Designing a minibinder against a sponge death domain

An isoleucine on the face of a helix is the landmark of this site, with leucines and aspartates beside it and basic side chains on a neighbouring helix. The target is a death domain-containing protein from Amphimedon queenslandica, possibly just one domain of it, and the binder is a helical protein of 91 residues. Nothing here has been assayed: the structures and all effects on binding are a model's predictions.

Target sequence: AETSESPPSKRSRTVQPTGLLDTSNLIDVLDVLGKHGYSGVSYYKLGLRLGLHSGTLDVIEKDNKGDTNSCLRKCLTAWLEQRDSVMRRGRPTYDTLIQALRDEGENAVADGIERDINSKE

Starting binder: SVDELHRETIERLERYERELRNDPEAARAVRELRERMEEMFRKMQERGELRGGELPDSWLDLLIKAFEIVARARAREEDRAMEEARRRQQQ

Predicted structure:
Amino acid sequence: AETSESPPSKRSRTVQPTGLLDTSNLIDVLDVLGKHGYSGVSYYKLGLRLGLHSGTLDVIEKDNKGDTNSCLRKCLTAWLEQRDSVMRRGRPTYDTLIQALRDEGENAVADGIERDINSKE
Amino acid sequence: SVDELHRETIERLERYERELRNDPEAARAVRELRERMEEMFRKMQERGELRGGELPDSWLDLLIKAFEIVARARAREEDRAMEEARRRQQQ
Repeated sequence: AETSESPPSKRSRTVQPTGLLDTSNLIDVLDVLGKHGYSGVSYYKLGLRLGLHSGTLDVIEKDNKGDTNSCLRKCLTAWLEQRDSVMRRGRPTYDTLIQALRDEGENAVADGIERDINSKE
Repeated sequence: SVDELHRETIERLERYERELRNDPEAARAVRELRERMEEMFRKMQERGELRGGELPDSWLDLLIKAFEIVARARAREEDRAMEEARRRQQQ
């Protein structure tokens, strides 16, 4: 069928041979971050590492003040939408996310995510 | 489609609820959030508010809360299992 699902891809969000993520993967990304203990308190720094501009992150913070979970979600959504300079930091993939987490010192989270995706889940 | 994503997410939460059978307060809390998510989705479908094929922010906020409850309950279960193993070795 030519009619696609909500994401731009014709395939399911869980079957991406290139590893490219989009907004249909937001729930999976949130799940795996939560599973491995990422609190989201440092979402702003994560967003910068992923290539989002401070202007974008400042708006997210202002619009969702005091709600760390909403801020993290909006940050990840912007990343998966490839906003700002995200493409210069690498395509939205689990590898890119893992590296950004390691660069912030969230090595335990990064290790857990890496283990999960290497086990096909 | 947004319908498929919603269904898959609800099924995921139902699996997590069953996983938490040894933590009934956590399982109940996840169930209550899931039920609110289902009702919210149903109402938004009836109102045509799911145009554009995206899950609404309010629905996603509930989901994140459910994921947090699951993660914390998993950590507690791991701690209990470790403590039980230590006690068995010391007897």

At the outset, the binder's Leu5 and Thr9 from helix 1, and Trp59, Leu60, Leu63 and Phe67 from helix 3, surround the target's Ile27. On one flank, binder Arg12 and Tyr16 meet the target's acidic Asp28/Asp31 pair. On the other, binder Asp57 meets the target's Arg73 and Lys74. Each variant makes one substitution in the template, meaning the best binder so far.

1. Per the model, Gly53Asn moves binding neither up nor down. Neither side chain makes lasting contact with the target from this binder loop, so the interface has little reason to notice. The starting design remains the template.

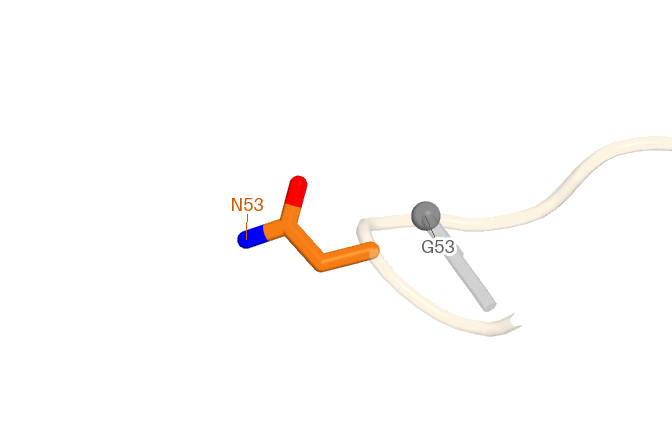
Gly53Asn, with no target residue near enough to draw; close-ups show the old side chain in gray, the new in orange and target residues in blue. Here and below, any dashes link polar atoms that lie close in one sampled model; some don't hold up in repeat predictions, and the text doesn't count them.

2. With Asp57Gln, predicted binding weakens sharply. The aspartate, on helix 3, forms salt bridges with the target's Arg73 and Lys74, and the variant cannot be placed reliably. Glutamine can hydrogen-bond but has no charge, which is probably what this basic patch requires.

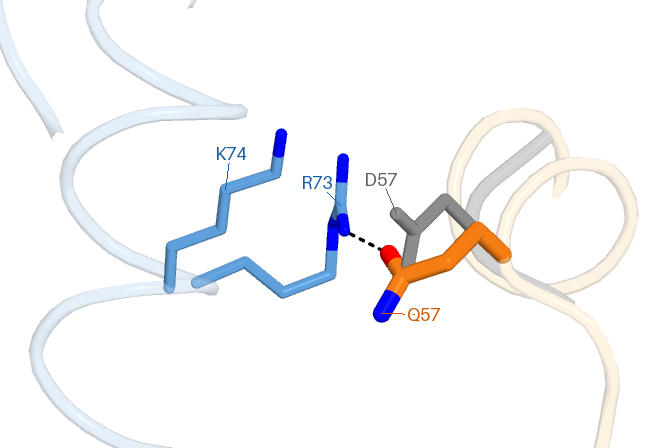
Asp57Gln with target Arg73 and Lys74.

3. The Leu60Trp variant's modelled grip is tighter than before. Leucine on helix 3 touches the target's Ile27 and Arg73; tryptophan keeps both and reaches Leu26 and Leu30 as well. The broad indole apparently covers enough extra hydrophobic surface to outweigh the loss of binder Asp61's salt bridge to Arg73. This becomes the template.

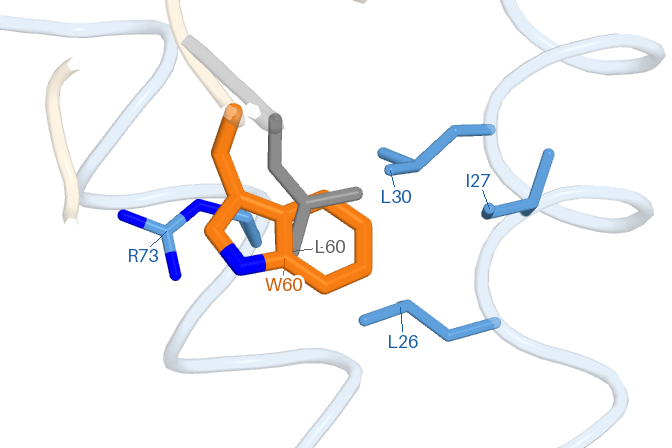
Leu60Trp with target Leu26, Ile27, Leu30 and Arg73.

4. For Arg12Asp, the interface is predicted to bind far worse. Arginine on helix 1 rests against the target's Ile27 and pairs with Asp28 and Asp31. The variant has no dependable docking geometry, presumably because an acid facing acids turns attraction into repulsion.

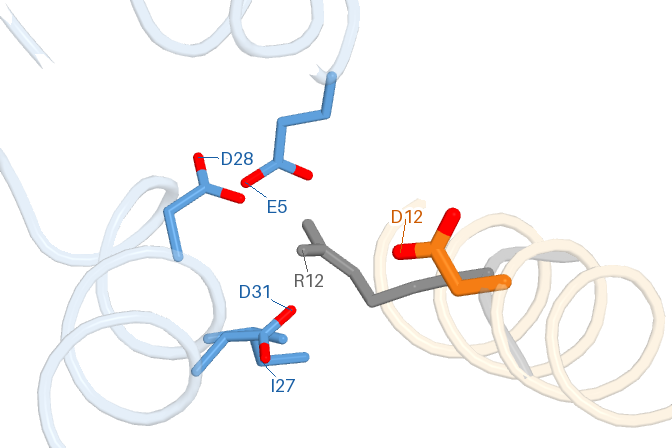
Arg12Asp, laid onto the earlier pose, with target Ile27, Asp28 and Asp31.

5. It would seem that Tyr16His leaves predicted affinity much lower. Histidine preserves this helix 1 position's hydrogen bond to the target's Asp31 but loses the tyrosine's packing against it, even as binder Arg12 gains contact with the aspartates. The larger ring therefore seems to matter beyond the hydrogen bond.

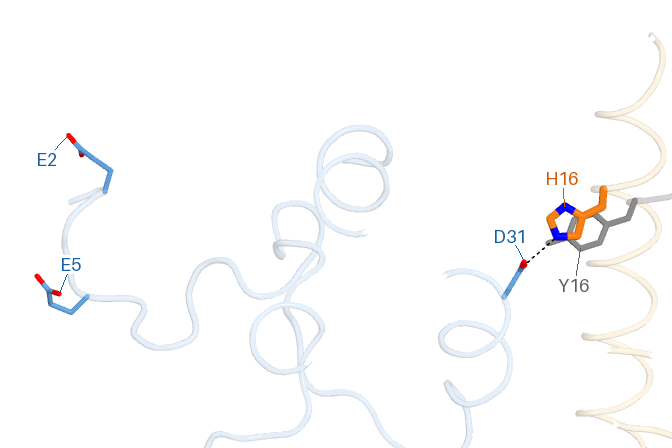
Tyr16His with target Glu2, Glu5 and Asp31.

6. After Ala71Gly, computed binding moves strongly upward. Both residues only graze the target's Gly34 and Lys35, so the explanation probably lies nearby. Binder Tyr16 now hydrogen-bonds to Lys35, binder Val70 leans on that same lysine, and binder Asp61 hydrogen-bonds to the target's Asn69. Glycine usually costs helix stability, but removing the methyl may let helix 3 settle closer. The template now carries Leu60Trp/Ala71Gly.

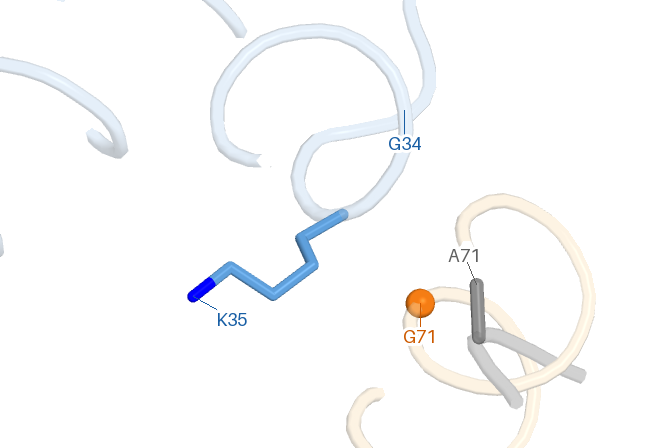
Ala71Gly with target Gly34 and Lys35.

7. With Tyr16Ala, binding is expected to weaken greatly. The tyrosine lies against the target's Asp31 and hydrogen-bonds to both it and Lys35, whereas alanine reaches neither. Binder Val70 also loses Lys35. Together with the histidine variant, this argues for a long aromatic side chain with a polar tip.

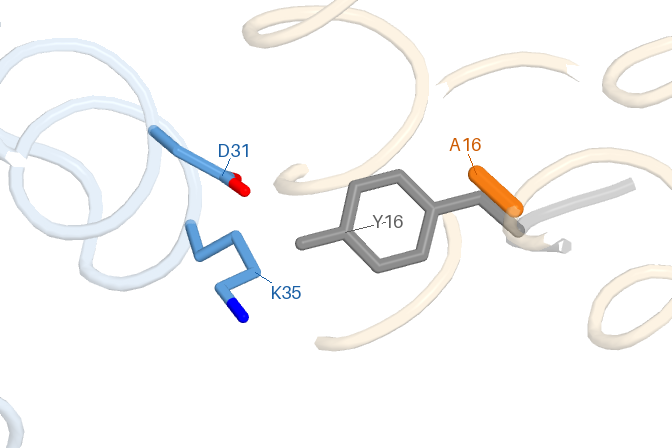
Tyr16Ala with target Asp31 and Lys35.

8. The Arg12Lys variant's predicted grip is looser. Lysine retains the salt bridges to the target's Asp28 and Asp31, although binder Val70 slips off Lys35. The contacts explain this only partly; arginine's flat guanidinium may span neighbouring carboxylates better than a single amino group can.

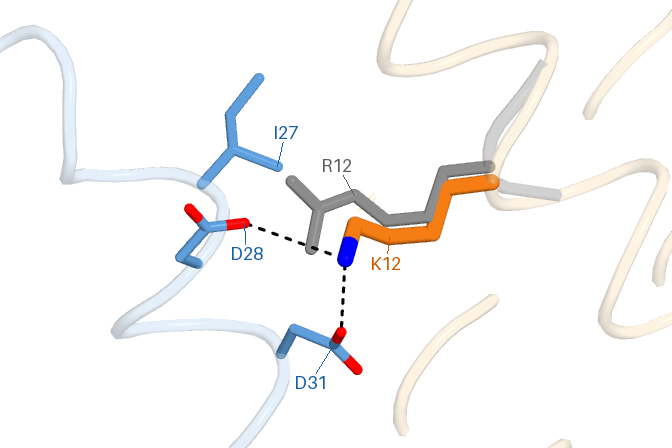
Arg12Lys with target Ile27, Asp28 and Asp31.

9. For Ile64Asp, the modelled interface binds far worse. Isoleucine on helix 3 sits against the target's Leu30 and Asn69, and with aspartate the binding mode becomes uncertain. The likely cost is that of pushing a charge, which prefers water, against a leucine.

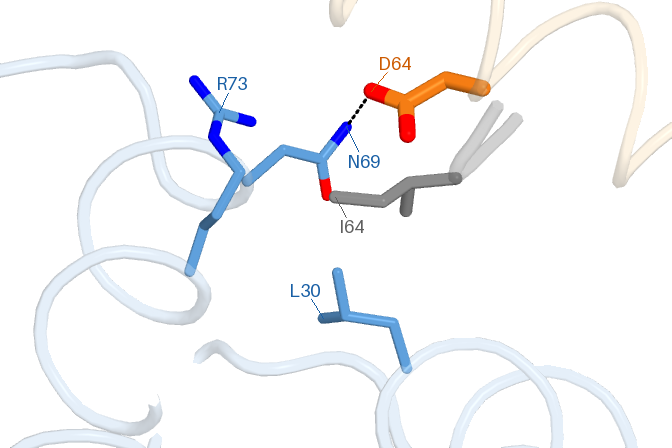
Ile64Asp with target Leu30, Asn69 and Arg73.

10. Asp57Glu appears to leave predicted affinity where it was. Glutamate keeps the salt bridges to the target's Arg73 and Lys74 and adds a hydrogen bond to its Ser70, while binder Val70 loses Lys35. Set beside glutamine, this suggests that charge matters here more than length. The template keeps aspartate.

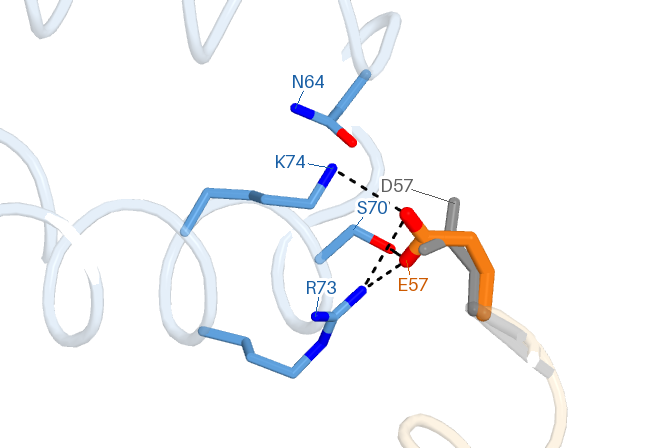
Asp57Glu with target Ser70, Arg73 and Lys74.

11. Per the model, binding after Leu63Trp moves steeply downward. Leucine on helix 3 contacts the target's Ile27, and the tryptophan variant yields no trustworthy complex. Unlike position 60, this part of the binder probably has no room for an indole.

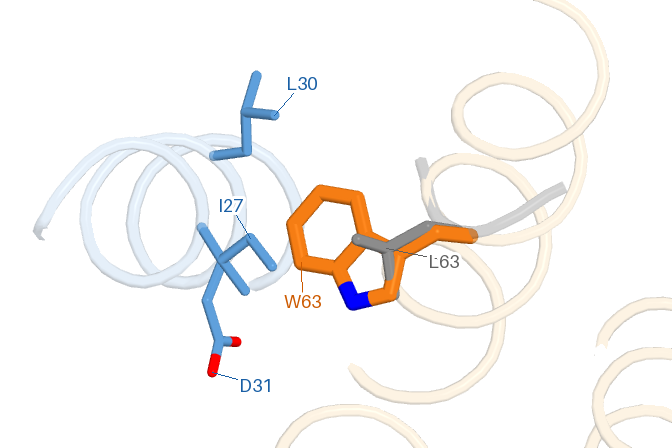
Leu63Trp, laid onto the earlier pose, with target Ile27, Leu30 and Asp31.

12. With Phe67Val, computed binding weakens severely. The phenyl ring on helix 3 stretches across the target's Ile27, Leu30 and Asp31, and without it the binder's placement is unreliable. Valine is hydrophobic too, but is presumably too short to cover that surface.

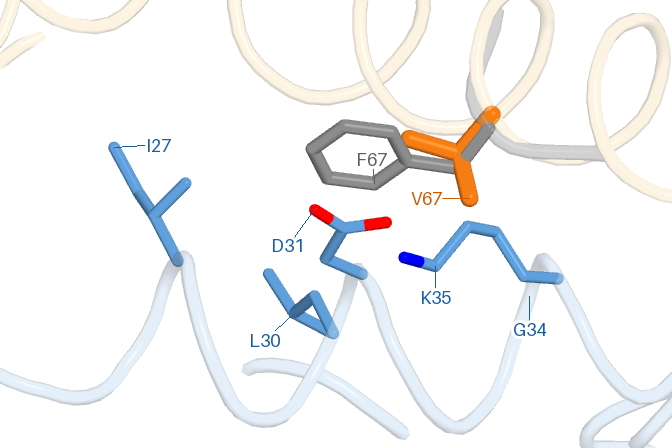
Phe67Val, laid onto the earlier pose, with target Ile27, Leu30 and Asp31.

13. The Glu4Ala variant's expected grip is no tighter or looser. Neither residue engages the target consistently from the start of helix 1, so this charge seems dispensable. The substitution is not carried forward.

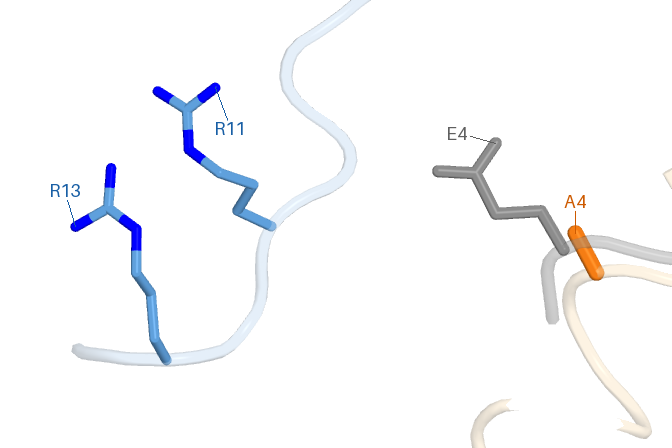
Glu4Ala with target Arg11 and Arg13.

14. For Ile64Met, the interface is predicted to bind better. Methionine maintains the isoleucine's contacts with the target's Leu30 and Asn69 and extends to Leu72. Its unbranched, flexible chain plausibly reaches deeper while staying nonpolar. The template becomes Leu60Trp/Ile64Met/Ala71Gly.

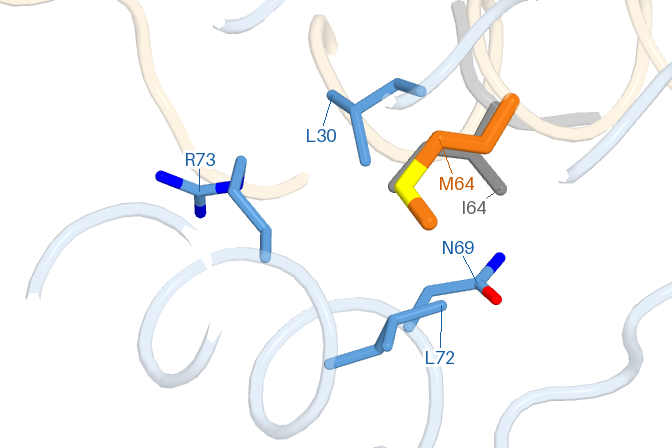
Ile64Met with target Leu30, Asn69, Leu72 and Arg73.

15. It would seem that Thr9Val leaves computed affinity unchanged. Valine has nearly the shape of threonine and meets the target's Ile27 from helix 1 just as it does, so the hydroxyl looks unnecessary. Binder Leu63 loses Ile27 and binder Glu8 approaches the target's like-charged Asp28, without evident net cost. Threonine stays.

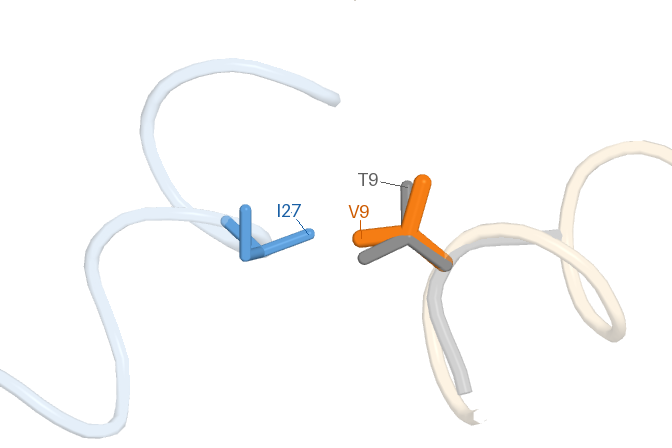
Thr9Val with target Ile27.

16. After Asp61Glu, modelled binding moves neither up nor down. Either acid on helix 3 hydrogen-bonds to the target's Asn69 while lying near the negative charge of its loop residue Asp67. Glutamate adds packing against Asn69, and binder Glu68 gains a hydrogen bond to it, but these bring no clear benefit. The template is unchanged.

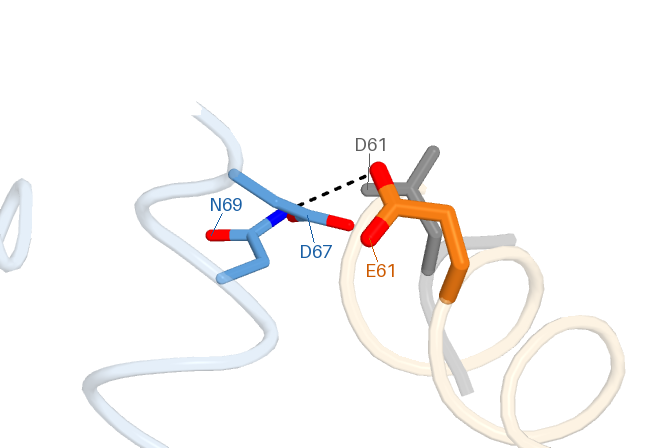
Asp61Glu with target Asp67 and Asn69.

17. With Thr9Leu, predicted binding weakens drastically. Leucine still touches the target's Ile27, but binder Leu63 loses that residue, Trp60 loses the target's Leu26, and Asp57 loses its salt bridge to the target's Lys74. Since valine is tolerated, the longer side chain may be wedging the binder away.

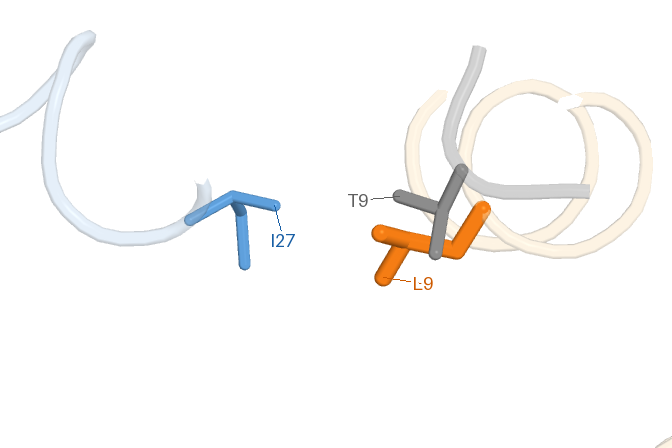
Thr9Leu with target Ile27.

18. The Phe67Ile variant's computed grip is far looser. Phenylalanine covers the target's Ile27, Leu30, Asp31 and Gly34, whereas isoleucine merely brushes Leu30 and Asp31. Binder Leu5, Tyr16 and Trp60 also lose contacts. As with valine, a branched aliphatic chain seems a poor stand-in for the flat ring.

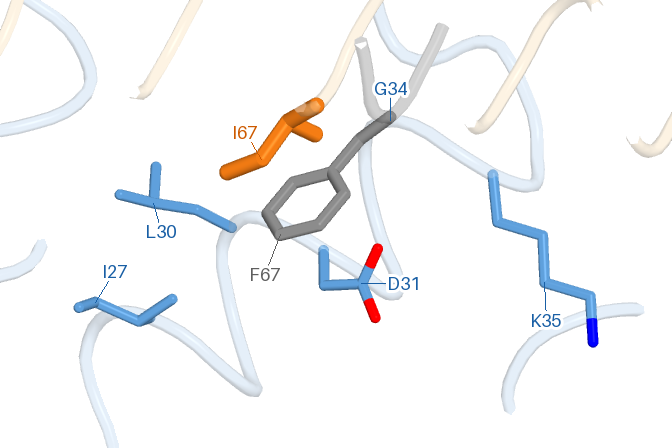
Phe67Ile with target Ile27, Leu30, Asp31 and Gly34.

19. For Met64Glu, the modelled interface binds much worse. Glutamate still meets the target's Leu30 and Asn69 and gains a salt bridge to Arg73, but gives up Leu72. Binder Asp61 loses its hydrogen bond to Asn69, and Phe67 loses the target's Gly34. As with aspartate, a charge seems ill suited to this largely nonpolar spot, even with a partner available.

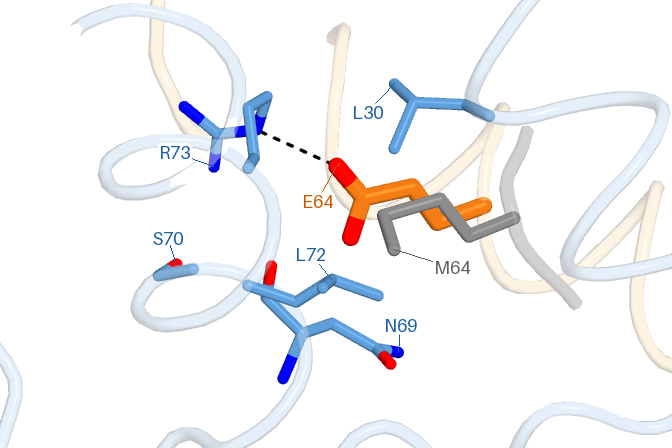
Met64Glu with target Leu30, Asn69, Leu72 and Arg73.

The best design overall is Leu60Trp/Ile64Met/Ala71Gly, which has a confidently modelled interface and is predicted to bind far better than the starting binder.

Final binder: SVDELHRETIERLERYERELRNDPEAARAVRELRERMEEMFRKMQERGELRGGELPDSWWDLLMKAFEIVGRARAREEDRAMEEARRRQQQ

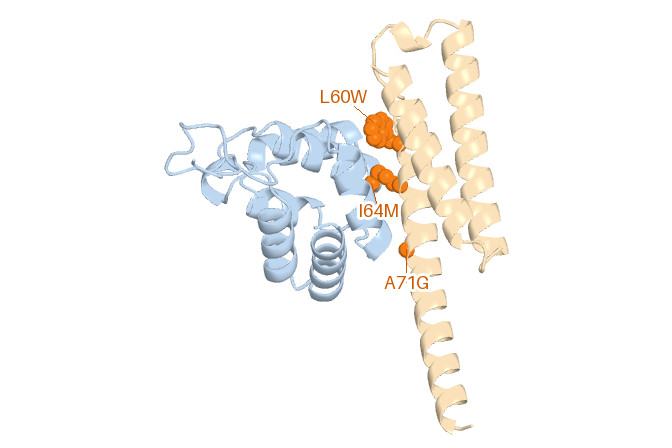
The final complex, with the target pale blue, the binder pale orange and the side chains that differ from the start as orange spheres.

The predictions favor a closely fitted hydrophobic cover over the target's Leu26, Ile27, Leu30 and Leu72. On the binder, that means tryptophan at 60, methionine at 64, phenylalanine at 67, leucine rather than tryptophan at 63, and a compact threonine or valine at 9. Glycine is favored over alanine at 71, opposite the target's Gly34 and Lys35.

Around that core, the predictions favor matched polar partners: binder Arg12 for the target's Asp28 and Asp31, Tyr16 for Asp31 and Lys35, and either acid at 57 for the target's Arg73 and Lys74. Binder positions 4, 53 and 61 are indifferent to the substitutions tried. The things to avoid are acids at 12 or 64, a neutral residue at 57, smaller side chains at 16 or 67, and extra bulk at 9 or 63.